Target, a TusA family sulfurtransferase from Maribrevibacterium harenarium: MVMLQTELEYDLLVDAREDRCPMPLLKAKLALAKCQPGQIICLMATDEGSLQDVPRYLDMVSHRLLEQAMVEDCCYFLIEKGVA

Starting antibody Fv: VH: QVQLVQSGAEVKKPGASVKVSCKASGYTDDYDTISWVRQAPGQGIEWMGWIQQEIDFGNYAQKVQGRVTMTTDRSTSTAYMDLRSLRSDDTAVYYCARNLDFLASAGGYEEQMIVWGQGTTVTVSS VL: DVVMTQSPLSLPVTLGQPASISCRSSQSDSRSGGYNYLNWFQQRPGQSPRRLIYKVSNRSSGVPDRFSGSGSGTDFTLKISRVEAEDVGFYYCMQDFHSSYTFGGGTKVEIK

Predicted structure:
């Protein structure tokens, strides 16, 4: 088992393991819309395109990628809701 | 039911640009993804890219990366594909396709390339 | 890069008889959950493509039940149980990798 390096909990789990791009990003955006600034979602994706697309999308918006990890072919992304 | 109507045929010289439009008539959703493909004469189908309306995010095929821009105008339900620095091997029929919302709670399933436009012939010749 | 190889390239069939088209991917989709996003498209002469099958074996809305898809890993098959005159045209498999779509080269189905 590969351990995640963050001690942070998350407020909302977004399970996109059965999805292909762009669906994980769309689900993440919709989940973040339900969050208050500072809240954190955990996005789970298995689509290899997400490794490149999630950071690229987050560079376009005000949210922050706190951690990204691969555990047993599943990518985990901890994303903090930004202020604007 | 949704229909996609594309702009008319274009004849261009090498080095020019072309902008193909794809207008949806009927009900559409901001969660739809618009894909663009092309088909050179006598050839198979080649993917060019997709753009997702709600997140304003997309991906382009490496072969056209840097020469293509895909955009949407939600107020007119129209998608656009702008291809620049045209070459003779860009001669093709260009198709748009629109996927339905795959956030539907009942299935959660991805519906890709389910409604197609009629195609737009772009001819690039000197 | 991922290559999708179809066979045969040309498939002459007798009306009412079965037809089978093969698609092989150069890479396996090894993602967790075991799903493959292999699609089959039909393009009738002079028409836009349309999707027949998604996620290997699911028929799209309005597609007759004579069309079926199967396969896993790198090997996939489209079958037409009884070919009809309207089935003439090209058939393409397609799979996404790294947020990019890759189509097979196509199989021409024609009535002999």
């Amino acid at each position: 088992m590969v351990m995640l390096q963050t001690e942070l909990e998350y407020d909302l789990l977004v399970d996109a393991r059965e999805d292909r791009c762009p669906m994980p990003l769309l689900k993440a955006k919709l989940a973040l819309a339900k969050c208050q600034p500072g809240q954190i979602i955990c996005l789970m994706a298995t689509d290899e395109g997400s490794l490149q697309d999630v950071p690229r999308y987050l560079d376009m918006v005000s949210h922050r990628l706190l951690e990204q990890a691969m555990v047993e072919d599943c990518c985990y992304f901890l994303i903090e809701k930004g202020v604007a | 039911q949704v229909q996609l109507v594309q702009s008319g045929a274009e004849v261009k010289k090498p080095g020019a640009s072309v902008k193909v439009s794809c207008k949806a008539s009927g009900y559409t959703d901001d969660y739809d993804t618009i894909s663009w493909v092309r088909q050179a004469p006598g050839q198979g189908i080649e993917w060019m890219g997709w753009i997702q309306q709600e997140i304003d995010f997309g991906n382009y095929a490496q072969k056209v990366q840097g020469r293509v821009t895909m955009t949407t105008d939600r107020s007119t339900s129209t998608a656009y594909m702008d291809l620049r620095s045209l070459r003779s091997d860009d001669t093709a029929v260009y198709y748009c396709a629109r996927n339905l919302d795959f956030l539907a709670s009942a299935g959660g399933y991805e519906e890709q390339m389910i409604v197609w436009g009629q195609g737009t012939t772009v001819t690039v010749s000197s | 890069d991922v290559v999708m190889t179809q066979s045969p390239l040309s498939l002459p069939v007798t009306l009412g008889q079965p037809a089978s088209i093969s698609c092989r991917s150069s890479q396996s989709d090894s993602r967790s959950g075991g799903y493959n996003y292999l699609n089959w498209f039909q393009q009738r002469p002079g028409q836009s493509p349309r999707r027949l099958i998604y996620k290997v074996s699911n028929r799209s809305s309005g597609v007759p039940d004579r069309f079926s898809g199967s396969g896993s890993g790198t090997d996939f098959t489209l079958k037409i149980s009884r070919v009809e005159a309207e089935d003439v045209g090209f058939y393409y498999c397609m799979q996404d990798f790294h947020s990019s779509y890759t189509f097979g080269g196509g199989t021409k189905v024609e009535i002999k």

The site spans helical residues from M23 to L30 and from E48 to M60, together with loops carrying R17 to P22, D47 and D73. Heavy-chain (H:) and light-chain (L:) residues are numbered sequentially along each chain, and unprefixed residues belong to the target. All structures and binding effects here are computed predictions, not measurements.

The first design, H:I55→L/H:G107→E, is predicted to stabilize the complex. In CDR-H2, leucine lies against L25, L26, K29 and Y57, as isoleucine does, while position 107 in CDR-H3 has no steady contact before or after. Leucine's branching may suit this largely hydrophobic patch, but the two effects cannot be separated. Both replacements are kept.

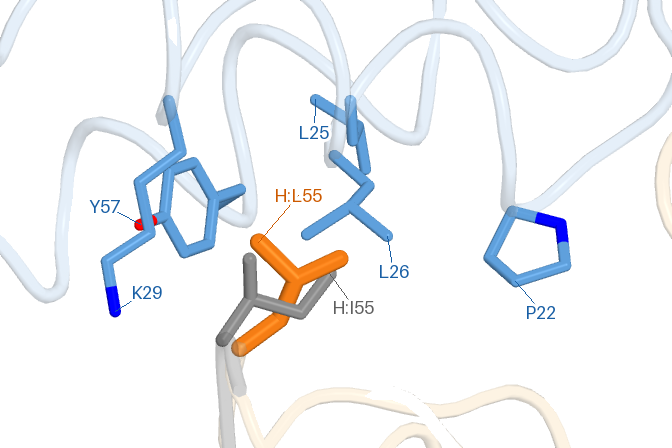
H:I55→L beside L25, L26, K29 and Y57, with the old side chain gray, the new one orange and target residues blue. Only one of the repeated predictions is pictured each time, with dashes for its possible hydrogen bonds; the text counts only contacts that most of the models share.

L:S32→R leaves predicted affinity about the same. This CDR-L1 serine only grazes R17, T46 and D73, whereas arginine rests on T46 and D73 and forms a salt bridge with E48. The cost of desolvating and ordering a long side chain may cancel the gain. Serine stays.

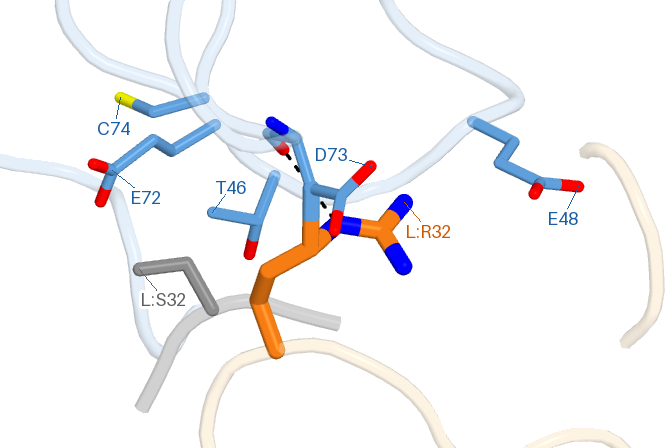
L:S32→R with T46, E48 and D73.

With L:S99→E, the modelled interface deteriorates sharply. The CDR-L3 serine sits against C21 and hydrogen-bonds to D53. Glutamate meets M23 instead, in a shifted pose that also parts H:Y31 from L26, H:F57 from M60 and L:R31 from T46. A larger, negative side chain probably fits poorly beside D53.

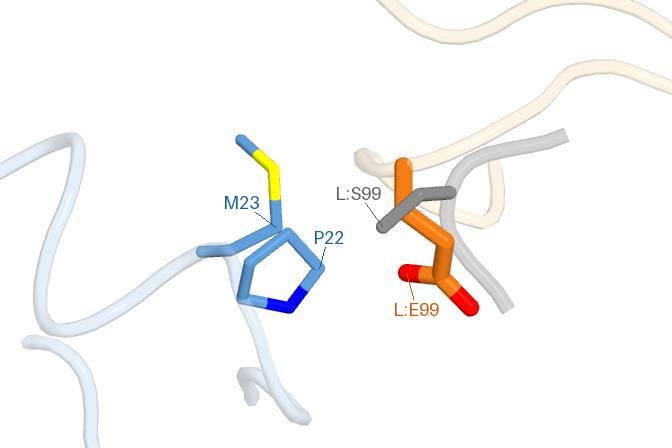
L:S99→E with P22 and M23, the old binder superimposed on the new pose.

L:F97→S comes out ahead in the prediction and is carried forward. The CDR-L3 phenylalanine has no steady target contact, and serine only brushes R20 and D47. These contacts explain little, though removing the ring may let the loop settle more favorably.

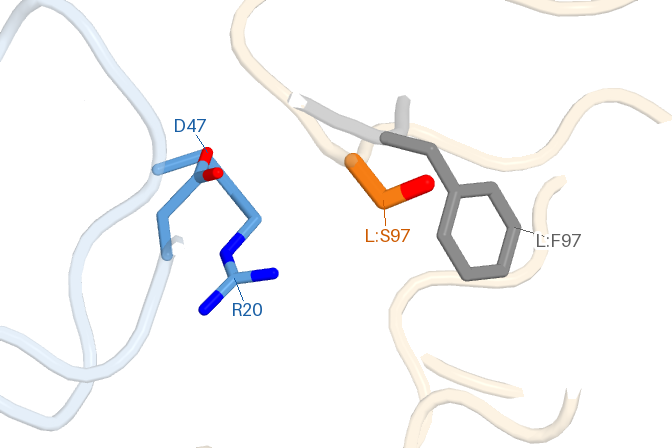
L:F97→S with R20 and D47.

L:R31→Q/L:Y37→I is expected to reduce affinity greatly. In CDR-L1, arginine hydrogen-bonds to the T46 backbone and lies against acidic E48 and D73, and glutamine retains none of this. Isoleucine still reaches R20 but lacks tyrosine's hydrogen bond to the E18 backbone. L:H98 and L:S99 also lose contacts with D47 and C21, respectively. Either replacement could be responsible.

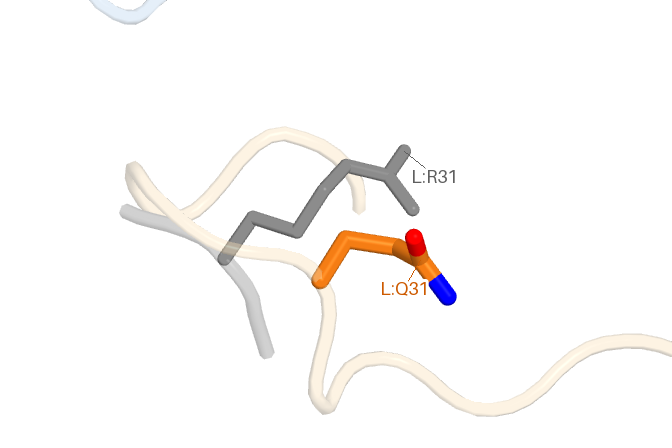
L:R31→Q, with the old binder superimposed on the new pose and no target residue near enough to draw.

L:S99→E, now in the presence of L:S97, is predicted to destabilize the complex severely. Serine's contact with C21 and its hydrogen bonds to D47 and D53 give way to a glancing contact with target Q52. New hydrogen bonds from H:N59 to R56 and L:D96 to R20 do not compensate. Size and charge are again the likely obstacles.

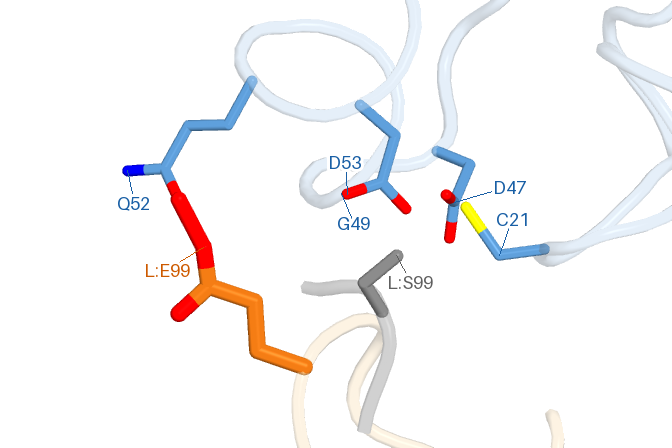
L:S99→E with C21, D47, G49, Q52 and D53.

H:W50→V/H:F57→R/H:G58→V/L:D96→Q falls far behind in the prediction. In CDR-H2, valine gives up tryptophan's packing on C21 and P22, and position 58 loses its backbone hydrogen bond to R56. Phenylalanine lies among L25, D53, R56, Y57 and M60, whereas arginine touches G49 and pairs with D53. In CDR-L3, glutamine loosens the contact with R20. The pose shifts, and one inference is that a salt bridge cannot make up for so much lost aromatic packing.

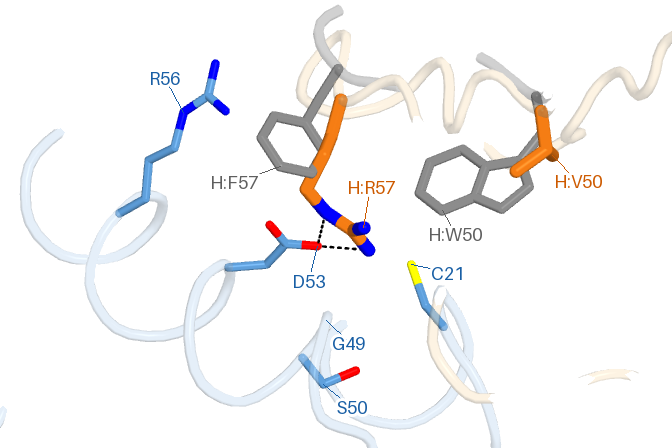
H:F57→R and H:W50→V with C21, G49, D53 and R56, the old binder superimposed on the new pose.

H:L55→I/L:D96→N is expected to be a much weaker binder. Isoleucine keeps leucine's neighbors. Asparagine removes a negative charge near D47 but only skims R20, against which aspartate packs, and L:Y101 gains a hydrogen bond to the C21 backbone. Weaker contact with R20 or a poorer fit of isoleucine could account for the drop.

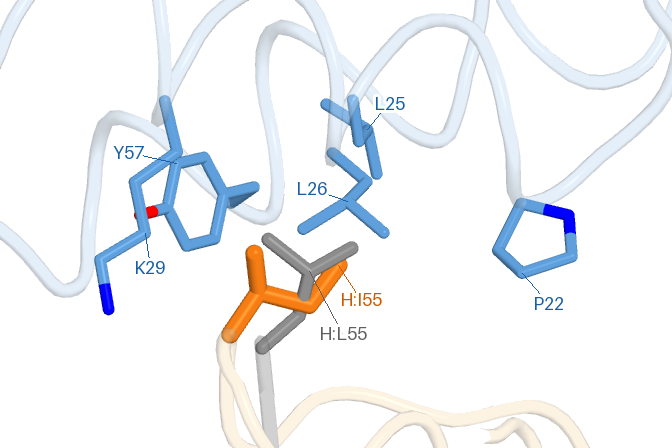
H:L55→I with L25, L26, K29 and Y57.

H:F57→K/L:D29→W comes out far behind in the prediction. No reliable binding pose emerges, so the new contacts are unknown. The pair removes the ring nestled among L25, Y57 and M60 and the CDR-L1 carboxylate paired with R20. Lysine may also be unwelcome beside R56.

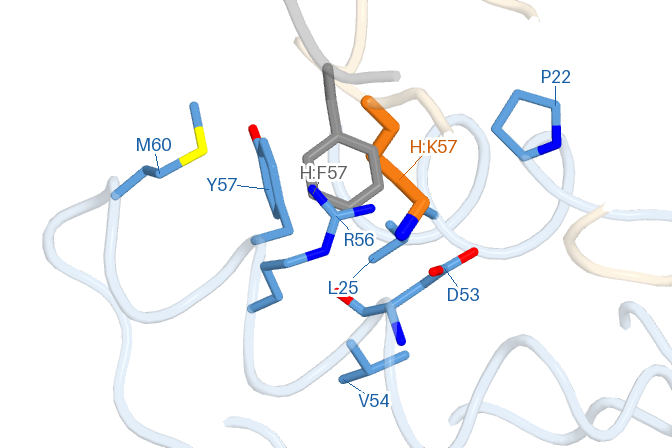
H:F57→K with L25, R56, Y57 and M60, the variant superimposed on the earlier design's pose.

H:L55→M is predicted to destabilize the complex. Methionine touches the same L25, L26, K29 and Y57, but neighboring H:E54 loses its backbone hydrogen bond to K29. Shape appears to matter beyond hydrophobicity, perhaps because a flexible, unbranched chain fills the patch less snugly.

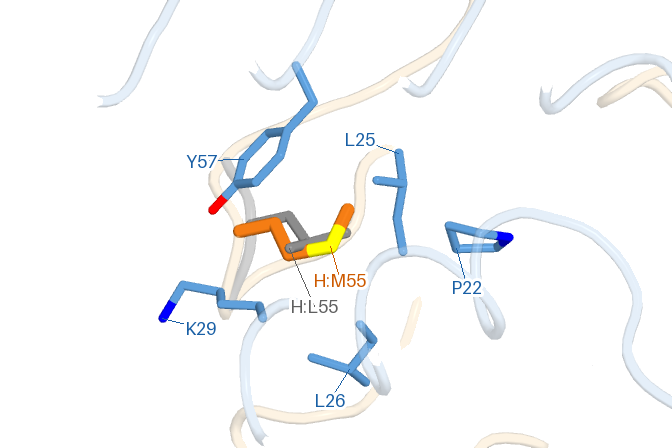
H:L55→M with L25, L26, K29 and Y57.

H:G58→A is expected to reduce affinity. The backbone hydrogen bond to R56 survives and L:H98 gains contact with E48, so the contacts do not explain the loss. This part of CDR-H2 may need a backbone conformation that glycine adopts more easily.

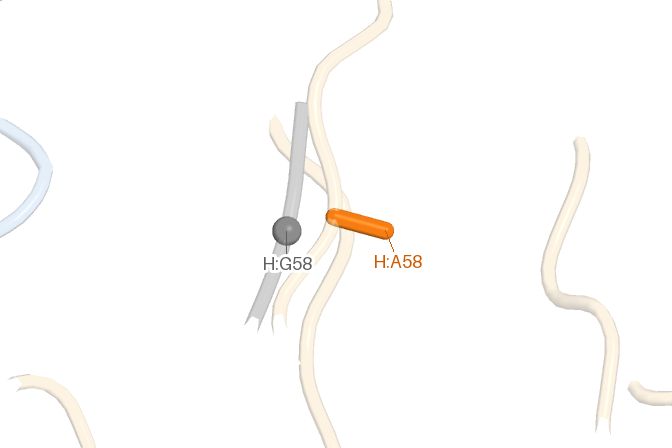
H:G58→A, with no target residue near enough to draw.

The modelled interface improves with H:F102→H/H:Y109→G/L:S32→N/L:D96→P. In CDR-H3, position 102 remains without steady contact, and glycine gives up tyrosine's packing on E18 and D19. Asparagine grazes D73 where serine grazes T46. Proline keeps the packing on R20 while removing the negative charge near D47, and may stiffen CDR-L3. Elsewhere, H:Q52 gains contact with L26, L:Y37 packs on E18, and L:D29 makes a backbone hydrogen bond with R20. No single replacement can be credited, and all four enter the best design so far.

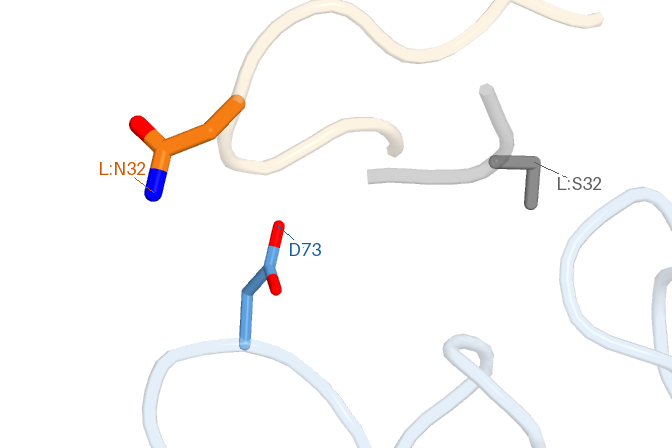
L:S32→N with D73, the old binder superimposed on the new pose.

H:D56→Q/H:E110→D/L:Y35→M/L:Y37→F makes little difference to predicted affinity and is not retained. Position 56 still skims M60, position 110 loses faint contacts with R20, P22 and M23, and methionine leaves E18. Phenylalanine keeps the packing on E18 and R20 without tyrosine's hydrogen bond, and H:E54 loses its backbone bond to K29. These interactions seem dispensable here, unless opposing effects cancel.

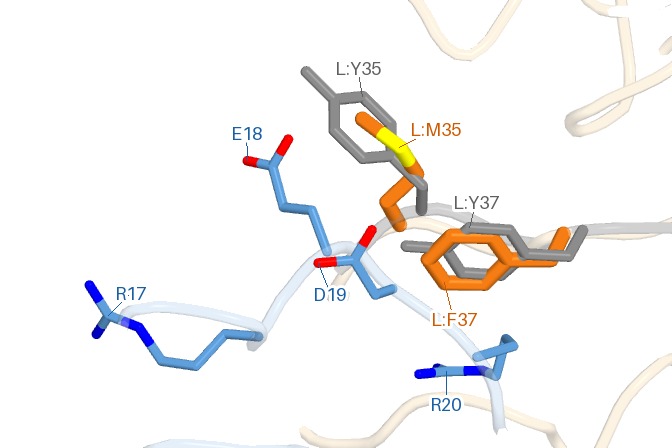
L:Y37→F and L:Y35→M with R17, E18, D19 and R20.

H:Y31→F/H:L55→T/L:P96→T/L:S99→D is expected to be a far weaker binder, with no dependable pose. The original residues cover L26 and L30 (H:Y31, in CDR-H1), the L25/Y57 patch (H:L55), R20 (L:P96) and C21, G49 and D53 (L:S99). Threonine offers less hydrophobic surface than leucine, and aspartate would put a like charge beside D53, but individual effects are unresolved.

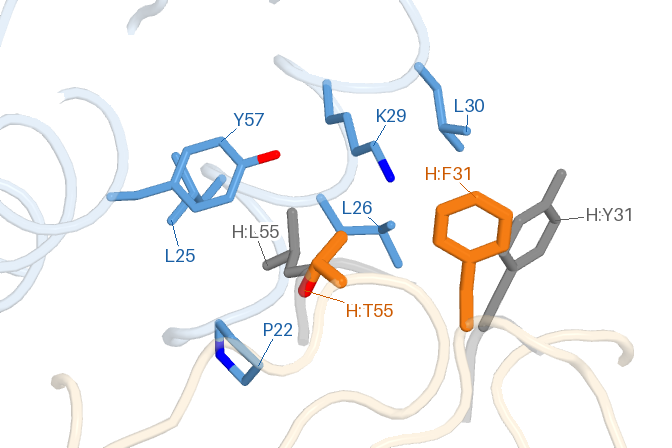
H:L55→T and H:Y31→F with L25, L26, K29, L30 and Y57, the variant superimposed on the earlier design's pose.

H:L55→Y/L:R31→Y/L:Y37→F/L:P96→L is predicted to destabilize the complex markedly, and its placement on the target is uncertain. Tyrosine may be too bulky for leucine's patch and cannot reproduce the salt bridge from L:R31 to E48. Leucine also replaces the proline lying on R20. L:Y37→F, tolerated earlier in other company, is a less likely cause.

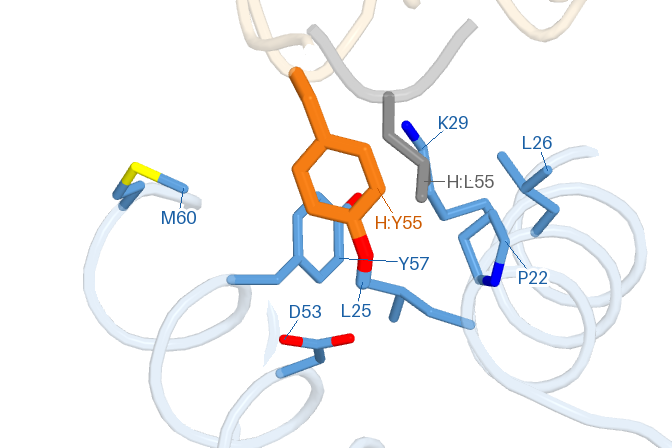
H:L55→Y with L25, L26, K29, Y57 and M60.

With H:Y31→F/H:T33→S/H:L55→A/H:D101→S, the modelled interface deteriorates greatly and the pose shifts. Alanine leaves leucine's patch for M60, and phenylalanine moves from L26 and L30 to K29, L30 and A33. Position 33 in CDR-H1 loosens its contact with P22, and position 101 in CDR-H3 trades M23 for L26. New hydrogen bonds to K29, Y57 and C21 do not offset the changes, which suggests that smaller side chains leave the heavy chain poorly seated.

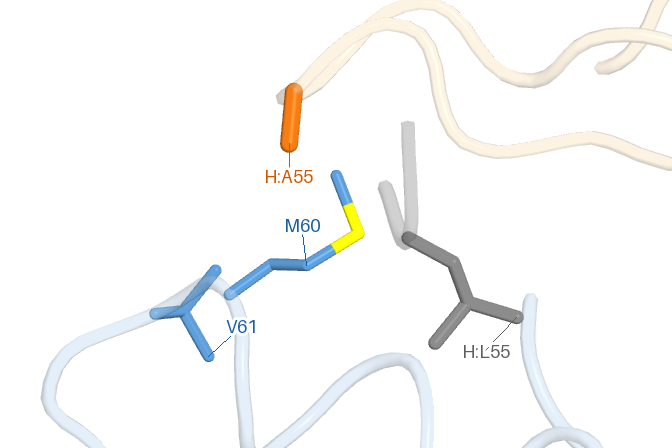
H:L55→A with M60 and V61, the old binder superimposed on the new pose.

The best design overall carries H:I55→L/H:F102→H/H:G107→E/H:Y109→G/L:S32→N/L:D96→P/L:F97→S. It comes out far ahead of the start in the prediction, with a confidently modelled interface.

Final sequence: VH: QVQLVQSGAEVKKPGASVKVSCKASGYTDDYDTISWVRQAPGQGIEWMGWIQQELDFGNYAQKVQGRVTMTTDRSTSTAYMDLRSLRSDDTAVYYCARNLDHLASAEGGEEQMIVWGQGTTVTVSS VL: DVVMTQSPLSLPVTLGQPASISCRSSQSDSRNGGYNYLNWFQQRPGQSPRRLIYKVSNRSSGVPDRFSGSGSGTDFTLKISRVEAEDVGFYYCMQPSHSSYTFGGGTKVEIK

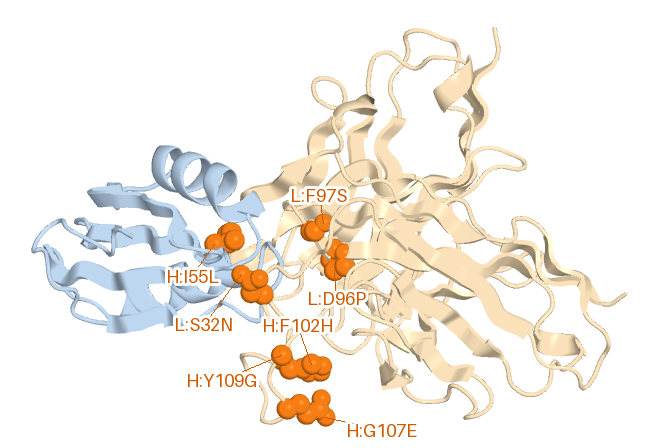
The whole final complex, with the target pale blue, the binder pale orange and side chains that differ from the start as orange spheres.

The predictions favor hydrophobic and aromatic cover for the target's helices: leucine at H:55 against L25, L26, K29 and Y57, phenylalanine at H:57 among L25, Y57 and M60, H:W50 on C21 and P22, and H:Y31 on L26 and L30. H:E54 pairs with K29, and glycine is preferred at H:58. On the light chain, they favor a small hydrogen-bonding serine at L:99 beside D53, arginine at L:31 facing E48 and D73, an aromatic ring at L:37 on E18 and R20, proline at L:96 on R20, and serine over phenylalanine at L:97.

Single replacements support the preferences at H:55, H:58, L:97 and L:99, while the rest are inferred from contacts and combined changes. The predictions argue against acidic residues at L:99, methionine at H:55 and even alanine at H:58, and less directly against positive charge at H:57 or a large change of size at H:55. An extra salt bridge from L:32 at the edge of the site brings no predicted benefit.